Engineer: What is the target, and where is its site?

Analyst: It is a DUF995 domain-containing protein from Alphaproteobacteria, possibly just one domain. The site spans strands and loops, mixing aromatic and charged residues. Every structure and binding effect here is a computed prediction, with no laboratory measurement behind it.

Engineer: The target sequence is: MLKYLSLVLLFVSTTVFAESKIETEKLTKAEINSVLIDHTYPLGGKELKKSKGAMYFSSDGTLELIWEGKRGTGKWKAESKSRFCYSQTLWSGKECITLLRNKTDGGFIHVFEGQTRVLKEGAIEKGNKI

The starting antibody Fv is: VH: QVQLLESGAELARPGASVKLSCKASGYAKTSYSRQWVRQRPGQGLEWIGAIRPHRDFLRYSQKFKGKATLTADTSSSTASMQLSSLASEDSAVYYCARNIYGMGYWGQGTSVTVSS VL: DIQMTQSPSSLSASLGGKVTITCKANQDVHDFVAWYQHKPGKGPRLLIYYTDKLHSGISSRFSGSGSGRDYSFSISNLEPEDAATYYCLQYFTDPHTFGGGTKLEIK

Numbering is sequential along each chain. HC and LC mark the binder's heavy and light chains, and unmarked residues are the target's. Each mutant is compared with the template, the best design so far.

Take HC F57E + LC H96L. HC F57 rests on Q115, and LC H96 on G114. A colleague expects poorer binding. Do you?

Analyst: No, predicted binding is comparable, so the template stays. Both new side chains only graze the target, while LC D94 gains a backbone hydrogen bond with G114, perhaps offsetting the lost packing.

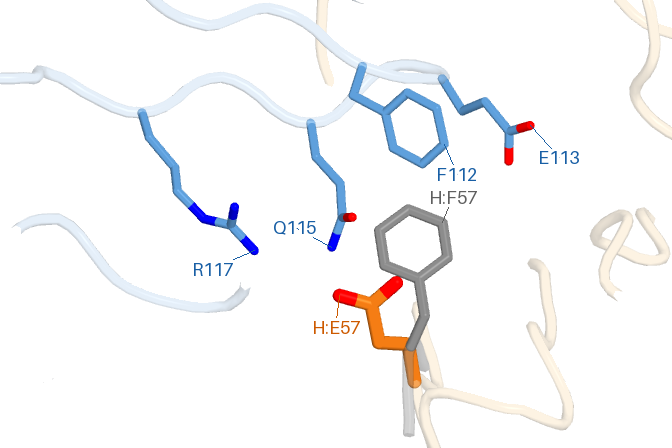
HC F57E near F112, E113, Q115 and R117, with old side chain gray, new orange and target residues blue. The close-ups each come from a single predicted structure, whose polar contacts are dashed; the text follows the consensus of the predictions, so the two can differ.

Engineer: LC Y50 lies against K81 and hydrogen-bonds to its backbone. Would LC Y50R be predicted to bind less well?

Analyst: Yes, far less well, with no reliable pose. Arginine probably brings unwelcome positive charge toward K81 and R83.

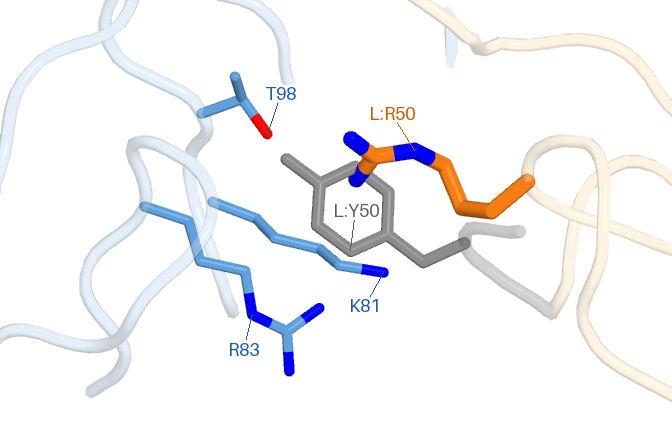
LC Y50R near K81, R83 and T98.

Engineer: HC R55 contacts W67, W91 and F112 and forms a salt bridge with E95. LC V33 has no steady contact. Is looser binding expected after HC R55Y + LC V33L?

Analyst: Yes, predicted binding is looser. The tyrosine keeps the aromatic contacts and hydrogen-bonds to Y86 and E95, but the salt bridge goes, as does packing at Q115 and E113. LC L33 stays off the target. Either replacement could be responsible.

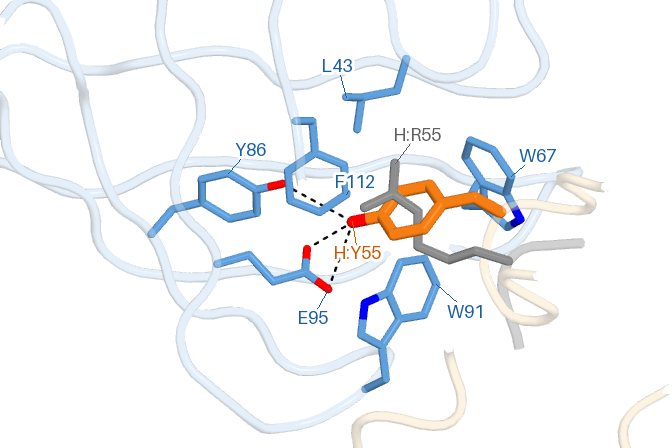
HC R55Y among L43, W67, Y86, W91, E95 and F112.

Engineer: Consider LC H96L alone, replacing the histidine against G114. Is it a predicted improvement or a liability?

Analyst: Neither, it comes out neutral. Leucine only brushes G114. New hydrogen bonds from HC N99 to E113 and LC D94 to G114 may balance losses that include the HC R52 salt bridge with E95.

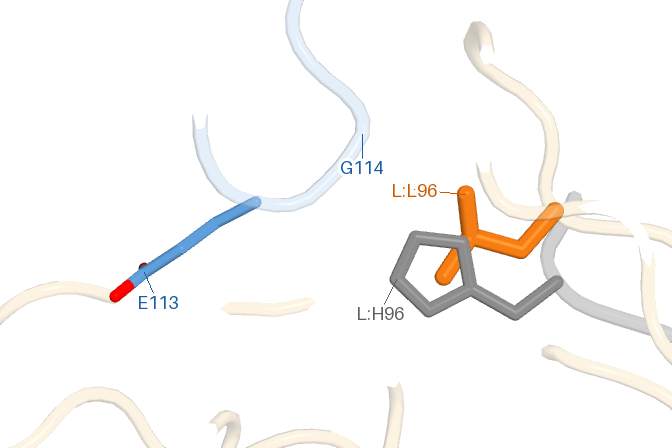
LC H96L near E113 and G114.

Engineer: HC H54 sits against W91 and hydrogen-bonds to it. Should HC H54R bind weaker or stronger?

Analyst: Weaker, by the prediction. Arginine keeps the W91 packing and trades the hydrogen bond for a salt bridge with E95. HC R52 and HC R55 already pair with E95, so positive charge may be overcrowded.

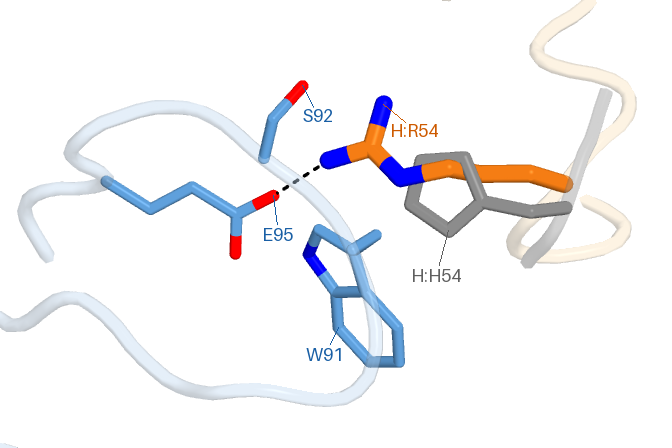
HC H54R near W91, S92 and E95.

Engineer: Next is HC R59K + HC Y101L + LC Y50R + LC T51G. HC R59 engages the G114 backbone and Q115, HC Y101 touches E113, LC Y50 holds K81, and LC T51 has no steady partner. My colleague expects poorer binding. Your view?

Analyst: The prediction agrees, by a wide margin, and no pose is dependable. LC Y50R does similar damage alone, so little can be said about the others.

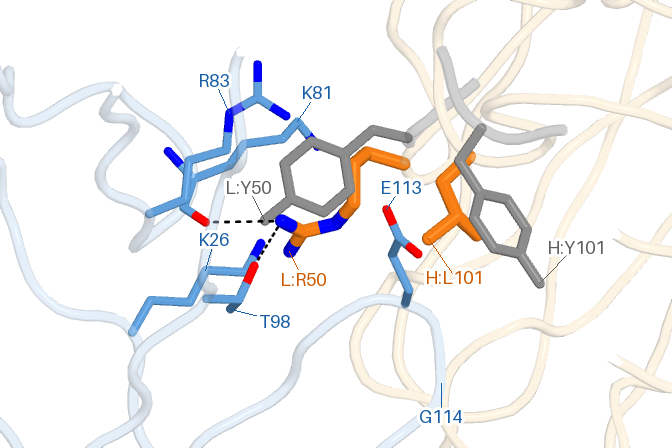
LC Y50R and HC Y101L, with K26, K81, R83, T98, E113 and G114.

Engineer: HC R52 forms salt bridges with E95 and E113 and leans on F112. Would HC R52F be expected to bind less well?

Analyst: Yes, it is predicted to. Phenylalanine retains only F112. HC N99 picks up a hydrogen bond to E113, but HC S33 and HC Y101 lose hold of that residue. Losing the salt bridges probably costs something in this setting.

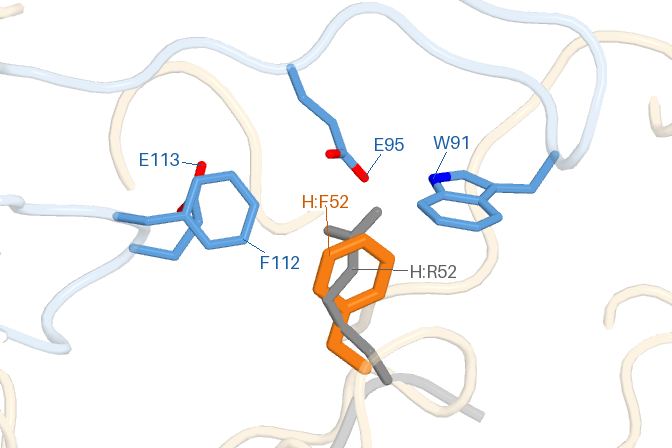
HC R52F near W91, E95, F112 and E113.

Engineer: HC S33 hydrogen-bonds to E113, and LC H30 rests on T24 and L100. Is the target held less tightly after HC S33T + LC H30A?

Analyst: No, more tightly in the prediction, and this becomes the template. Threonine keeps the hydrogen bond, alanine only skims its neighbors, and HC N99 gains a hydrogen bond to the E113 backbone. A better fit around E113 is plausible, but neither replacement is isolated.

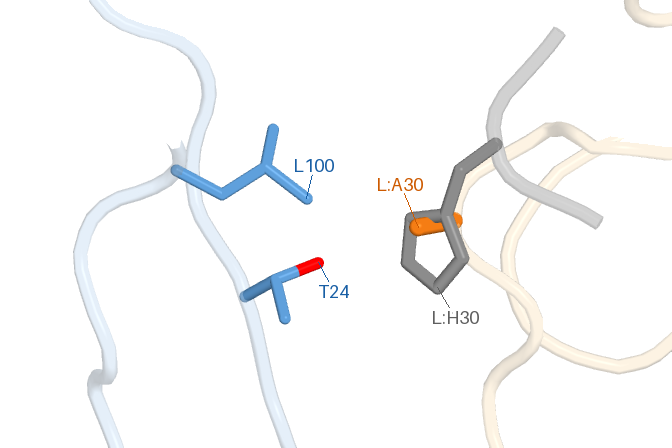
LC H30A near T24 and L100.

Engineer: HC I100 has no steady target contact. Does HC I100V help predicted binding or hurt it?

Analyst: Neither, so the template stands. Valine also stays clear of the target, probably making the trim harmless. LC Y50 regains a hydrogen bond to the K81 backbone without evident benefit.

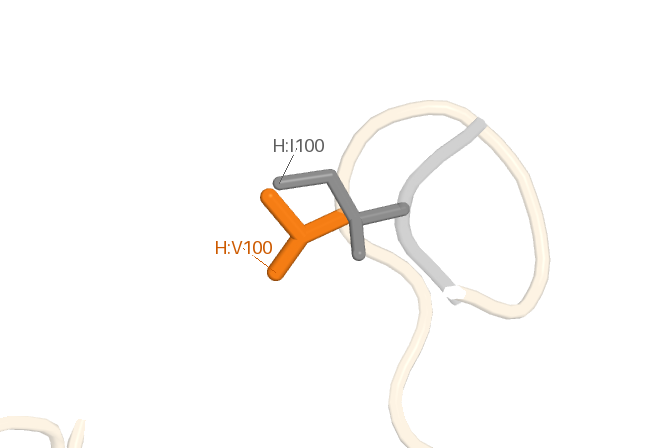
HC I100V, with no target residue close enough to draw.

Engineer: In this template, LC D28 hydrogen-bonds to T24 and lies near the like-charged E23. Would LC D28E bind weaker or stronger?

Analyst: Probably neither, as the predictions are roughly equal. Glutamate keeps the T24 bond and is no longer close to E23, apparently a minor relief.

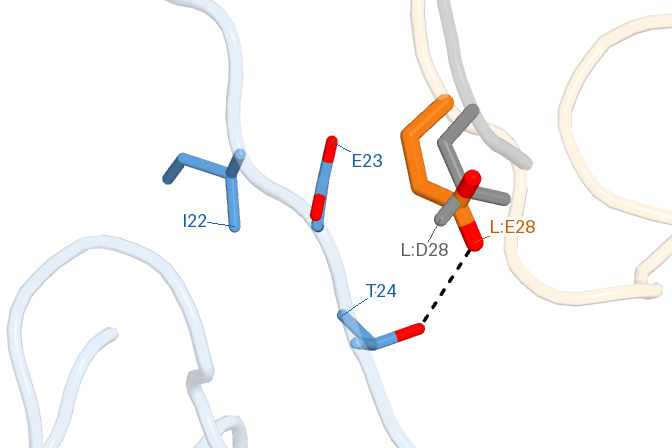
LC D28E near I22, E23 and T24.

Engineer: Now HC R52H + HC R55Y + HC Y101D + HC G102E. Both arginines pair with E95. HC R52 also engages E113 and F112, while HC R55 touches W67, W91 and F112 and sits near R117. The other two lack steady contacts. Is my colleague justified in expecting poorer binding?

Analyst: No, predicted binding is stronger, and this is the new template. HC Y55 nestles among the aromatics and hydrogen-bonds to Y86 and E95. HC H52 touches F112, HC E102 grazes G114, and HC D101 stays clear. HC F57 gains G44 and W67, while HC D56 loses its salt bridge with K52.

Less positive charge near R117 may help. But HC R55Y also appears in a poorer mutant, so the credit belongs to the combination.

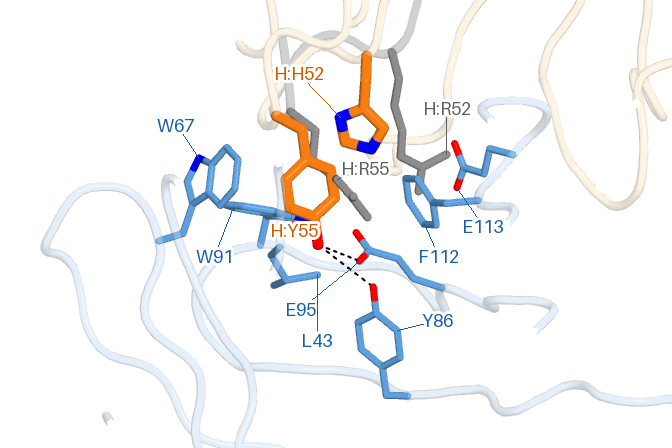
HC R55Y and HC R52H, with L43, W67, Y86, W91, E95, F112 and E113.

Engineer: HC Y55 fills that aromatic cluster, and LC F32 covers T98 and V111. Would HC Y55G + LC F32W bind less well?

Analyst: Yes, far less well by prediction, and the pose is uncertain. Glycine likely leaves a gap and tryptophan may be too bulky, but their effects cannot be separated.

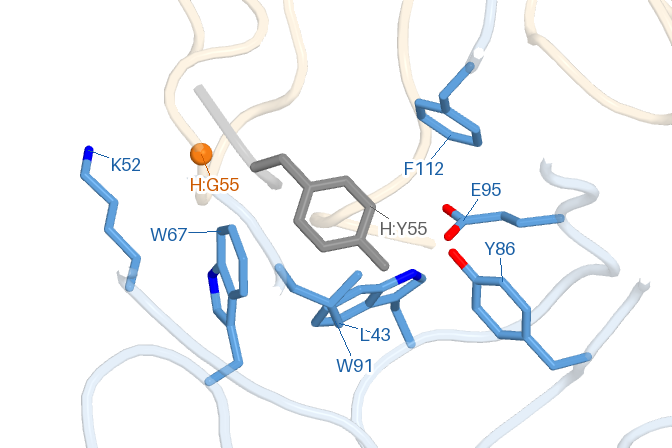
HC Y55G among L43, K52, W67, Y86, W91, E95 and F112.

Engineer: HC H54 now simply rests on W91. Is looser binding expected after HC H54R on this template?

Analyst: No, predicted binding is tighter, and it is carried forward. Arginine lies against both W67 and W91. HC Y55 gains L43 but loses its Y86 bond, while HC H52 leaves F112 and HC F57 leaves W67. The reversal probably reflects context: with the neighboring arginines gone, this one can settle against the tryptophans without crowding positive charge.

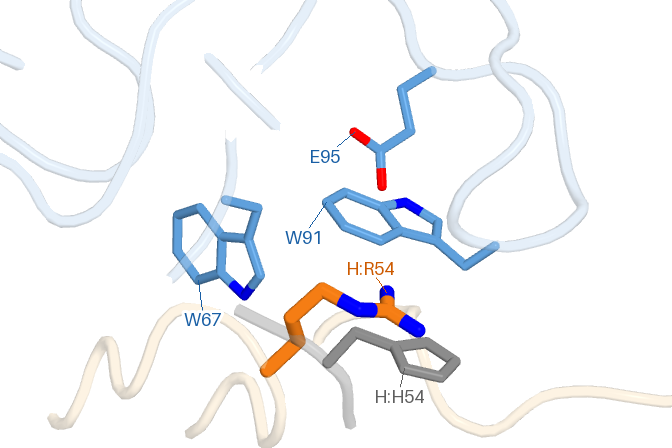
HC H54R near W67, W91 and E95.

Engineer: Take HC S31W + HC F57V + LC D31T + LC Y50V. HC S31 has no steady contact, HC F57 spans G44, F112, Q115 and R117, LC D31 pairs with K26, and LC Y50 rests on K81. Improvement or liability?

Analyst: A large predicted liability. The tryptophan finds no partner, the valines only graze Q115 and K81, and threonine touches K26 without a salt bridge. HC D56 pairs with K52 again, but the combined losses presumably outweigh that.

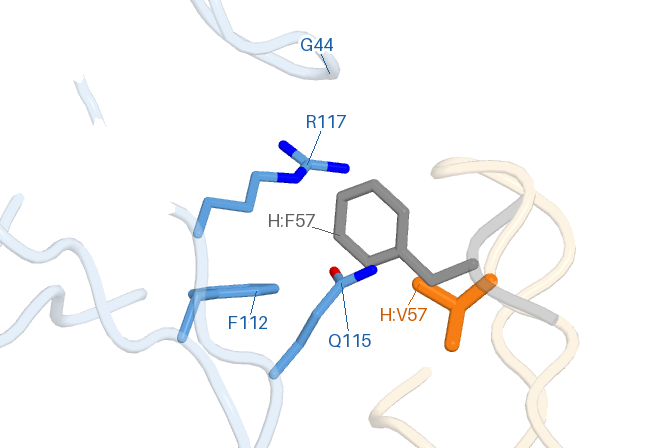
HC F57V near G44, F112, Q115 and R117.

Engineer: LC T93 has no steady contact, and LC D94 just brushes G114. Would LC T93K + LC D94S bind weaker or stronger?

Analyst: Much weaker, the prediction says. Lysine skims S20 and T116, serine hydrogen-bonds to Q115, and HC D56 pairs with K52. However, HC R59 loses G114 and Q115, and HC F57 loses G44. The more positive loop may displace HC R59.

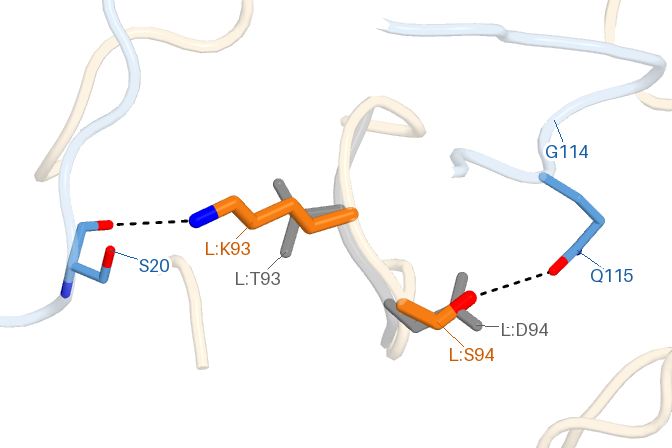
LC D94S and LC T93K near S20, G114 and Q115.

Engineer: HC F57L + LC D31P replaces the ring spanning G44, F112, Q115 and R117, and the partner of K26. My colleague expects poorer binding. Do you agree?

Analyst: Yes, predicted binding is far poorer, with no trustworthy pose. Proline cannot form the salt bridge and may distort the loop, while leucine may cover less surface. Either could matter.

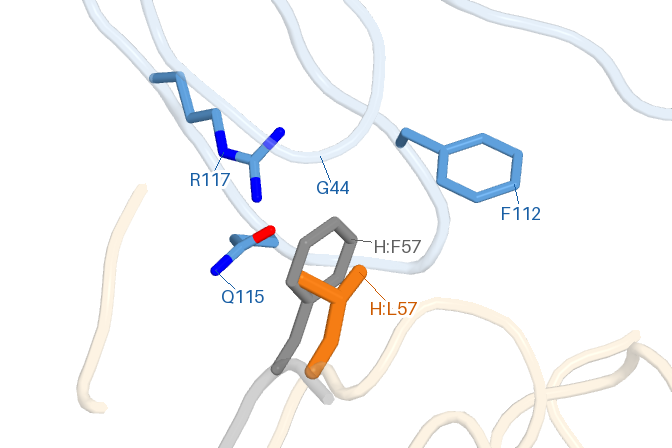
HC F57L near G44, F112, Q115 and R117.

Engineer: HC N99 rests on E113, and HC I100 remains off the target. Would HC N99S + HC I100V bind less well?

Analyst: No, about as well by prediction, so the template stays. Serine still touches E113, valine has no steady contact, and LC F32 adds L100. A small polar residue seems sufficient against E113.

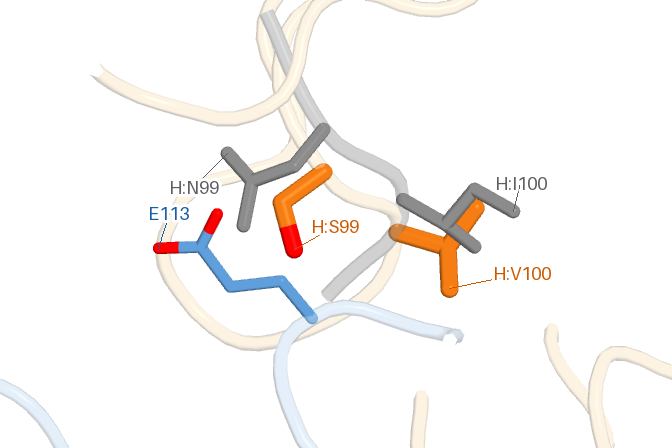
HC N99S and HC I100V, with E113.

Engineer: Which design is best overall?

Analyst: The one carrying HC S33T + HC R52H + HC H54R + HC R55Y + HC Y101D + HC G102E + LC H30A. It is predicted to bind far better than the start, with a confidently modelled interface.

Its sequence is: VH: QVQLLESGAELARPGASVKLSCKASGYAKTSYTRQWVRQRPGQGLEWIGAIHPRYDFLRYSQKFKGKATLTADTSSSTASMQLSSLASEDSAVYYCARNIDEMGYWGQGTSVTVSS VL: DIQMTQSPSSLSASLGGKVTITCKANQDVADFVAWYQHKPGKGPRLLIYYTDKLHSGISSRFSGSGSGRDYSFSISNLEPEDAATYYCLQYFTDPHTFGGGTKLEIK

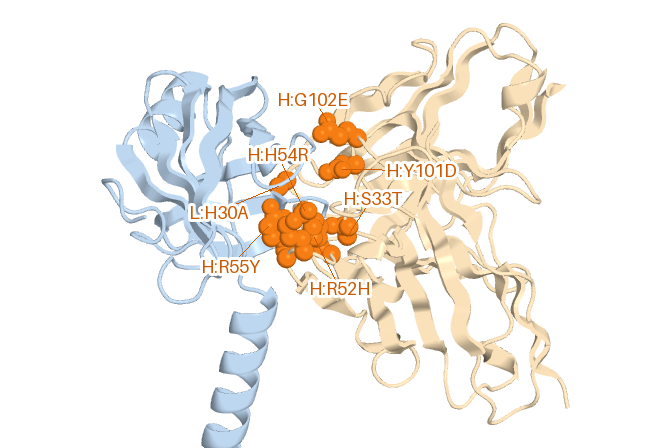
The final complex, target pale blue and binder pale orange, with side chains differing from the start as orange spheres.

Engineer: So what does this target want from a binder?

Analyst: The predictions favor broad side chains over W67, W91 and F112: arginine at HC 54, tyrosine at HC 55, which also hydrogen-bonds to E95, and phenylalanine at HC 57. The stretch from E113 to T116 suits hydrogen bonding, supplied by HC T33, HC R59, LC H96 and the LC F92 backbone, though LC H96 appears replaceable.

They also favor aromatics at LC 32 and LC 92 over V111, and tyrosine at LC 50 against K81. Acids meet the basic residues: LC D31 with K26, LC D52 with K81, and HC E102 with R83.

They disfavor arginine at LC 50, crowded arginines near E95 and, in combination, a more positive LC 93 and LC 94. Mutants that strip interface rings alongside other changes often fare badly too. Above all, judge each replacement with its neighbors, since the same arginine at HC 54 lowers predicted binding in one setting and raises it in another.